# Minibinder design against an LRRCT domain-containing protein from Ciona intestinalis

Target: MLKILILDQNRITRISELNLASHLSHESSLQELSIMRNQIHRITSDLQTPATSLRGLLYLNLGENIISKIQTGVFMFLPKLRVVKLNDNRLRIIPSYAFVTTGQMVREIYLQRNRIEVIFILAFAGQPRLQTIDLRTNMIVCLNIMFTSCVQPDVRGTRFERRMRQSLTSRGGFGVEYSSLRGVRVGGNPWSCNCTLKPLMQNTSTNQLVRSSMTSETCHNPPTMRQYDVITAIEQLHCDLT

Starting binder: MSKADEKLAVKIHDLFYLLDDDDDDNEEESEKLLKEIVKFYKENKDISPFLKDLVEDFISVFKKDE

The two are predicted to dock like this:
Amino acid sequence: MLKILILDQNRITRISELNLASHLSHESSLQELSIMRNQIHRITSDLQTPATSLRGLLYLNLGENIISKIQTGVFMFLPKLRVVKLNDNRLRIIPSYAFVTTGQMVREIYLQRNRIEVIFILAFAGQPRLQTIDLRTNMIVCLNIMFTSCVQPDVRGTRFERRMRQSLTSRGGFGVEYSSLRGVRVGGNPWSCNCTLKPLMQNTSTNQLVRSSMTSETCHNPPTMRQYDVITAIEQLHCDLT
Amino acid sequence: MSKADEKLAVKIHDLFYLLDDDDDDNEEESEKLLKEIVKFYKENKDISPFLKDLVEDFISVFKKDE
Repeated sequence: MLKILILDQNRITRISELNLASHLSHESSLQELSIMRNQIHRITSDLQTPATSLRGLLYLNLGENIISKIQTGVFMFLPKLRVVKLNDNRLRIIPSYAFVTTGQMVREIYLQRNRIEVIFILAFAGQPRLQTIDLRTNMIVCLNIMFTSCVQPDVRGTRFERRMRQSLTSRGGFGVEYSSLRGVRVGGNPWSCNCTLKPLMQNTSTNQLVRSSMTSETCHNPPTMRQYDVITAIEQLHCDLT
Repeated sequence: MSKADEKLAVKIHDLFYLLDDDDDDNEEESEKLLKEIVKFYKENKDISPFLKDLVEDFISVFKKDE
């Protein structure tokens, strides 16, 4: 009974090339799939259909590919999924509900060394067991309590994401605490040390994890704060009243 | 996962696919599917808490302001 399939360091361009759909009965016991160091440019629904899904999968490693987009809901029918590795890809945007699964068992998400500049609200929602998020070495300028961008762009993202931003703007925002979260890594990002980052100083367990991961980080902007310690810089800011 | 849960999850997945498309031509189709999702949700009592929360998020996001 096959539990582990490692296809690392090949030239696979699409997961459908593996013909997993025709072998589903043989792959139903599969717990670990690694396709690291390949040439996958997007993740398609062929990971998932009701008839051909990898329902037993615990660990998915797609690191060191050329993936530029996460289709919303692409992991939805992987109910036992615990670990998702997407490090060393070309992702720029993490959409709302990017990691939703019907089983809600995800514990670890690795996104370091991508090109992430936008993380939409609720990008990591639906995962009450989430313990680890690694966002090192991206293009993130600001994060808030939900591990989302402090400013949600109106013109980028799906229609769902645009409507979500409008709804939150008209009704005020809200945050969700991640009670299992204990490993956050955000180093190596071009932080903007201005008032949009000031809410990180609020005393929540999530913000404390983020701040502790930033102890050696320096500001990239504004120019007057460049090379300043991020935490020191935002502590000293005088911002508008809440 | 109940049969109702599975059907609802498939409908939600289909909606995500339509909403990920940058082509505004499918806006009418996605609104129709959202209405079907809400109707199915209201007609079925065996919906898991997870899918209930997800549908309620959709309702909150797409509810028109009055």

All structures and binding changes here were predicted by computer, and none was measured.

## Around target F77 and F160

The first mutant was H13Q+L19V+D57V+S60L. In binder helix 1, H13 lay against target G73, M76 and F77, and L19 against F160. In helix 3, D57 hydrogen-bonded to target Y97, while S60 grazed S167 and R171. Predicted binding improved, making this the baseline. Q13 hydrogen-bonded to the target's G73 backbone, V19 made a backbone hydrogen bond with R159, V57 met F160, and L60 reached R171 and F174. Added nonpolar contact may have helped, though no substitution was tested alone.

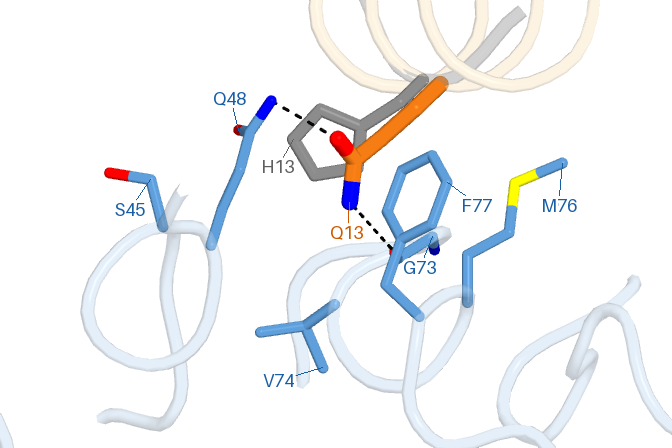
H13Q with target G73, M76 and F77; in close-ups, old side chains are gray, new ones orange and target residues blue. In every panel, a dashed line is a polar contact in that particular model; some don't hold up in repeat predictions, and the text doesn't count them.

D22T+D23V+N26W+V57L altered two loop aspartates near target G157–R162, N26 with its hydrogen bond to R159, and V57 beside F160. Predicted binding was essentially unchanged, and the baseline stayed. W26 rested on target R159 and L57 on Y97, perhaps offsetting lost polar contacts.

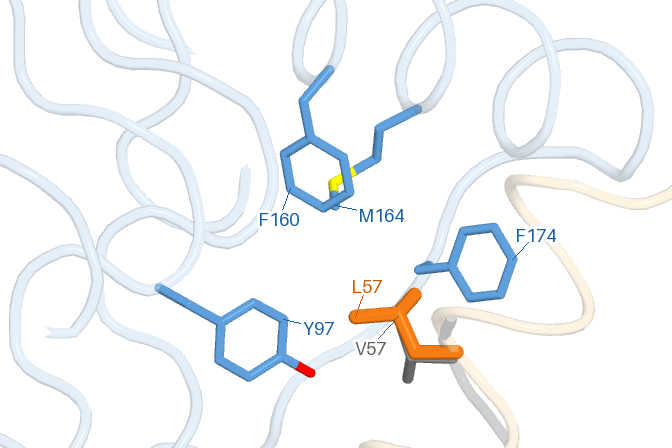
V57L among target Y97, F160, M164 and F174.

In Q13F+Y17Q+D20N+F58L, the residues replaced were Q13 at target G73, Y17 on S45, Q71 and G73, D20 in a salt bridge with K69, and F58 on F160. The set was predicted to be tolerated but was not kept. F13 reached target Q48, Q17 made only glancing contact, N20 hydrogen-bonded to the T72 backbone, and L58 still met F160. Gains and losses may have cancelled.

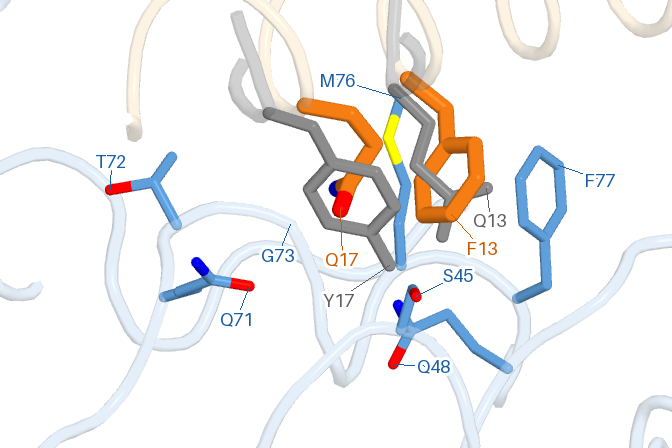
Q13F and Y17Q near target S45, Q48, Q71 and F77.

L18E+E27W+V57F changed L18, which had started with a backbone hydrogen bond to target R159, along with E27, paired with R163, and V57 on F160. There was no clear predicted change, so the baseline stood. E18 had no lasting contact, W27 lay on target F160 and R163, and F57 spanned Y97, L122, F160 and M164. Position 57 apparently had room for larger hydrophobic groups.

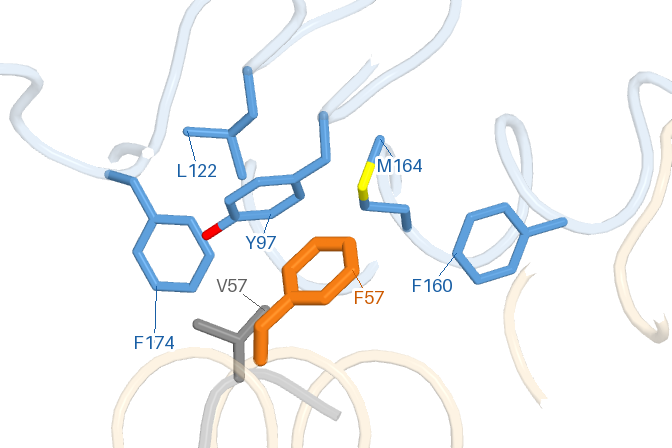
V57F with target Y97, L122, F160 and M164.

D24E+L54I involved D24 in helix 2, salt-bridged to target R159 and R162, and L54 in helix 3, against Y97. This mutant was predicted to bind more tightly and became the baseline. E24 lost the salt bridges, I54 stayed on target Y97, and binder V57 gained L122. Helix 3 may have settled more snugly, but the contacts did not clearly explain the gain.

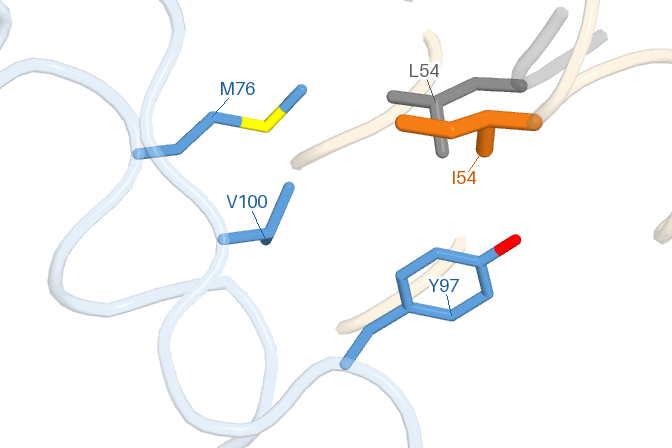
L54I beside target M76, Y97 and V100.

## Binder helix 1 and target Q71–F77

Y17F+L34A removed the hydroxyl from Y17, which covered target S45, Q71, G73 and V74, and shortened L34, which had no steady target contact. Predicted binding held level, and neither was adopted. F17 covered the same patch plus target T72, suggesting that the hydroxyl was dispensable.

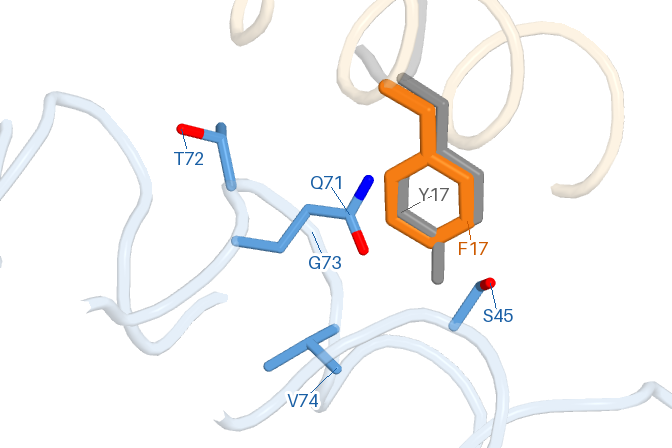
Y17F against target S45 and Q71–V74.

A9L+Q13F+Y17R changed A9, on target F77, together with Q13 at the G73 backbone and Y17 beside it. The result was a predicted loss, and the baseline was retained. L9 spread onto target M76 and T102, but F13 could not hydrogen-bond and R17 only brushed Q71. Binder V10 and I12 lost their contacts, so the added bulk may have shifted helix 1.

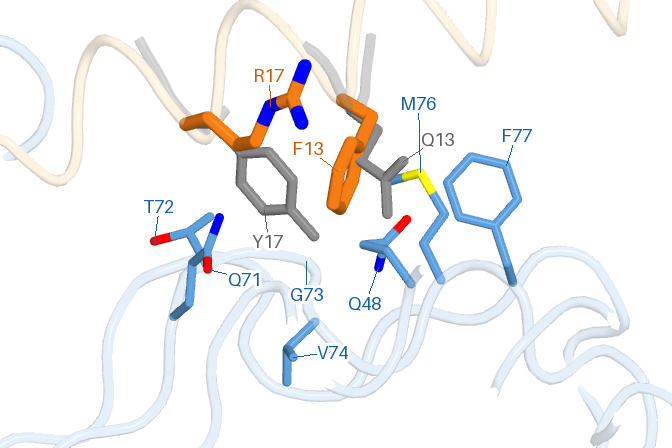
Q13F and Y17R near target Q71, G73, M76 and F77.

Q13F+V19M+I54L+F62I replaced Q13 at target G73, V19 at R159 and F160, I54 on Y97, and F62 on R163. It was predicted to bind more weakly and was dropped. M19 and L54 kept their packing partners, but the hydrogen bonds at 13 and 19 disappeared and I62 fell out of contact. Binder Y17 also lost target S45, G73 and V74, possibly displaced by F13.

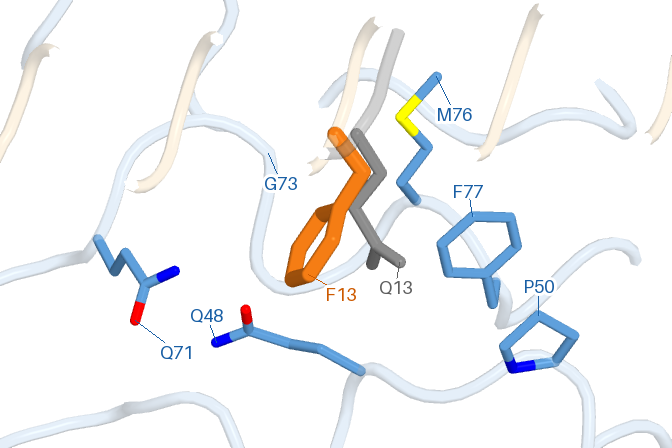
Q13F near target Q48, G73, M76 and F77.

F16N+V19Q put amides in place of F16, which sat on target T72 and Y97, and V19, on F160. A large predicted loss followed, leaving the baseline in place. The complex could not be modelled reliably, so the new contacts were unknown. Burying polar groups against aromatic target residues was plausibly costly.

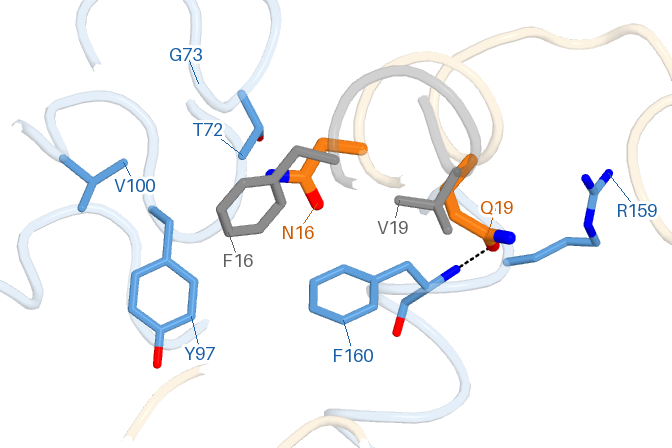
F16N and V19Q with target T72, Y97, R159 and F160.

F16L+S30A+E31K changed F16, on target T72 and Y97, and two helix 2 residues: S30, hydrogen-bonded to R159, and E31, without a steady partner. The combination was predicted to be advantageous and became the baseline. L16 kept both contacts and added target G73, while binder D22 formed a salt bridge with R159. A30 lost contact, and K31 sat near the like-charged target R163. A better fit of leucine or the new salt bridge may have outweighed these drawbacks.

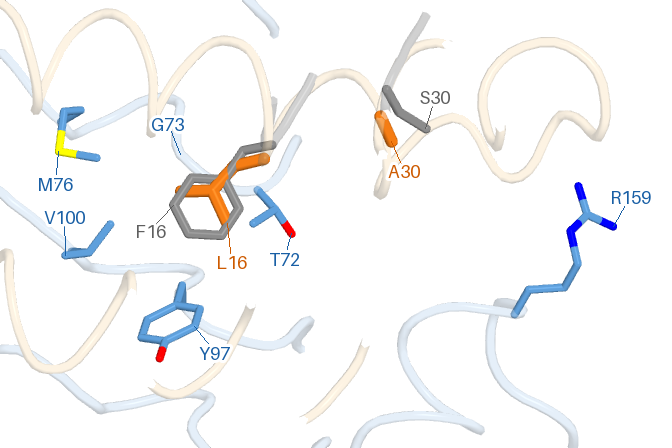
F16L and S30A with target T72, G73, Y97 and R159.

## Target R163 and the flanking patches

Y17F+E27K+E56D+L60E altered Y17 on target S45 and Q71–V74, E27 paired with R163, the noncontacting E56, and L60 on L168 and R171. Predicted binding was reduced, and the mutant was set aside. F17 kept its contacts and D56 made none. Likelier causes were K27, which swapped attraction to target R163 for repulsion, and E60, which gave up nonpolar packing.

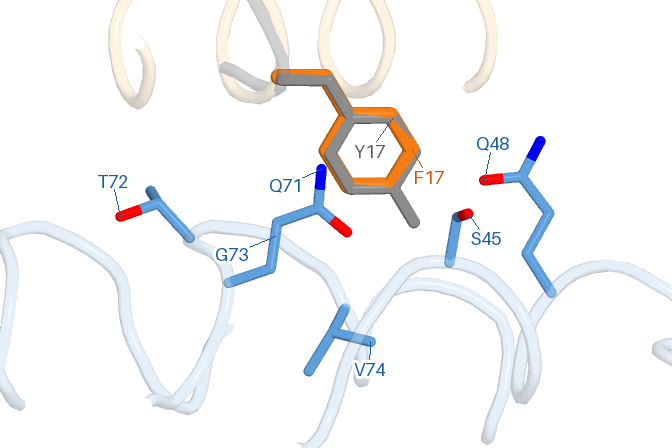
Y17F beside target S45, Q48 and Q71–V74.

Y17F+D23N+E66R paired the same substitution at Y17 with changes at D23, which skimmed target R159, and terminal E66, which had no stable contact. Predicted binding scarcely moved, and the baseline remained. F17 again matched tyrosine's contacts, while N23 and R66 did not engage the target, consistent with a neutral result.

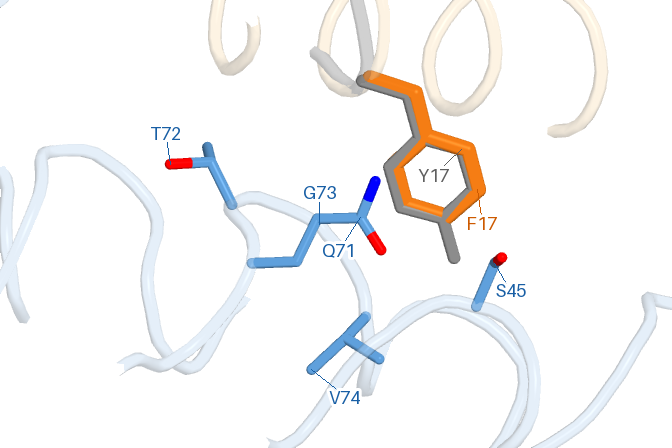
Y17F with target S45, Q71, T72, G73 and V74.

V10K+F58L changed V10, on target F77, and F58, on F160. Both together were predicted to be tolerated, though they were not carried forward. Each new residue kept its partner, with lysine's aliphatic stem probably standing in for valine.

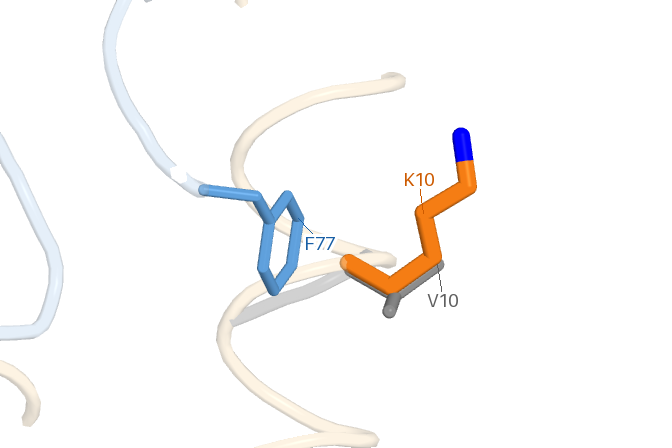
V10K next to target F77.

Q13F+K31R replaced Q13, hydrogen-bonded to target G73, and K31, near R163. The pair was predicted to be damaging and was discarded. R31 preserved the charge repulsion. F13 kept the packing without the hydrogen bond, while binder L16 and Y17 both lost target G73. Crowding by the ring was a plausible cause, although one earlier F13 mutant had been neutral.

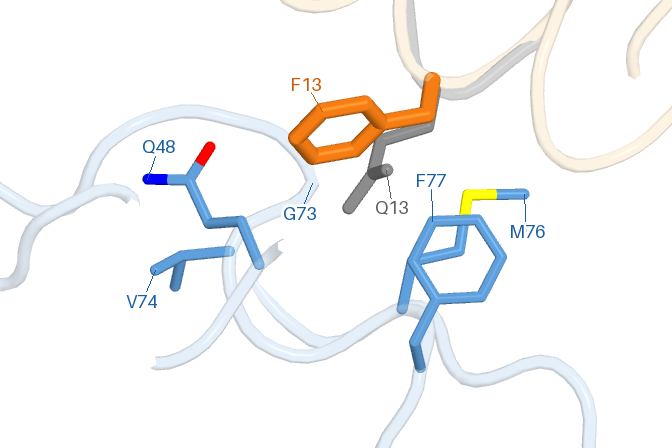
Q13F with target G73, V74, M76 and F77.

M1L+F62I changed terminal M1, on target T102, and F62, on F160 and R163. Predicted binding weakened, so the baseline stayed. L1 still touched target T102, but I62 lost both partners and binder V57 lost M164. Isoleucine probably lacked the ring's reach.

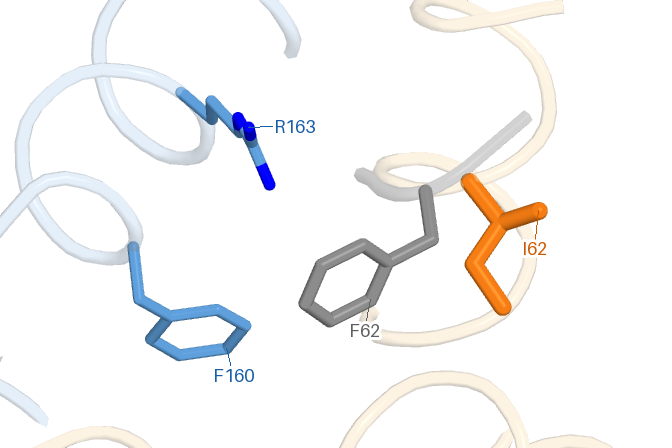
F62I near target F160 and R163.

## The final design and the target's preferences

The best design combined H13Q+L19V+D57V+S60L, D24E+L54I and F16L+S30A+E31K. It showed a large predicted gain over the start, with a confidently modelled interface.

Final binder: MSKADEKLAVKIQDLLYLVDDDDEDNEEEAKKLLKEIVKFYKENKDISPFLKDIVEVFILVFKKDE

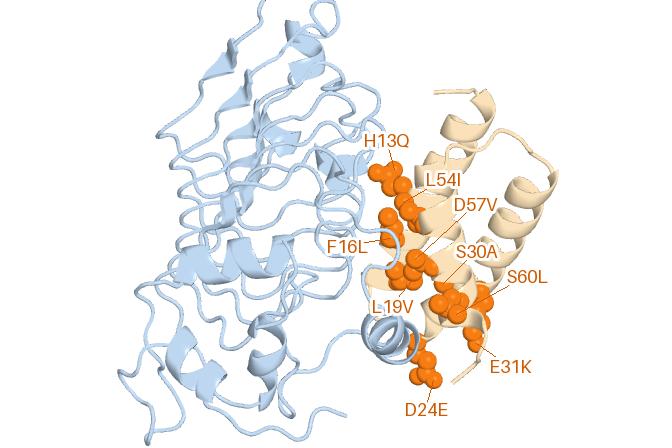
The final complex, with the target pale blue, the binder pale orange and side chains that differ from the start as orange spheres.

The predictions favored a largely hydrophobic interface built from binder helices 1 and 3, although every substitution was judged in combination. Helix 1 did best with Q13 bonding to the target's G73 backbone, L16 on T72 and Y97, and V19 on F160. Tyrosine and phenylalanine served about equally at 17.

In helix 3, the favored residues were I54 on target Y97, a hydrophobic side chain at 57, L60 against L168 and R171, and F62 on F160 and R163. Position 58 accepted phenylalanine or leucine, while F50 and V61 packed against the target but were never varied. Acidic binder residues complemented the target's positive charges, with D20 at K69, D22 at R159, and E27 and D65 at R163, though neutral replacements at 20, 22 and 27 were tolerated.

The predictions argued most strongly against making 16 and 19 polar together. They also disfavored isoleucine at 62, lysine at 27 combined with glutamate at 60, and, in most combinations, phenylalanine at 13.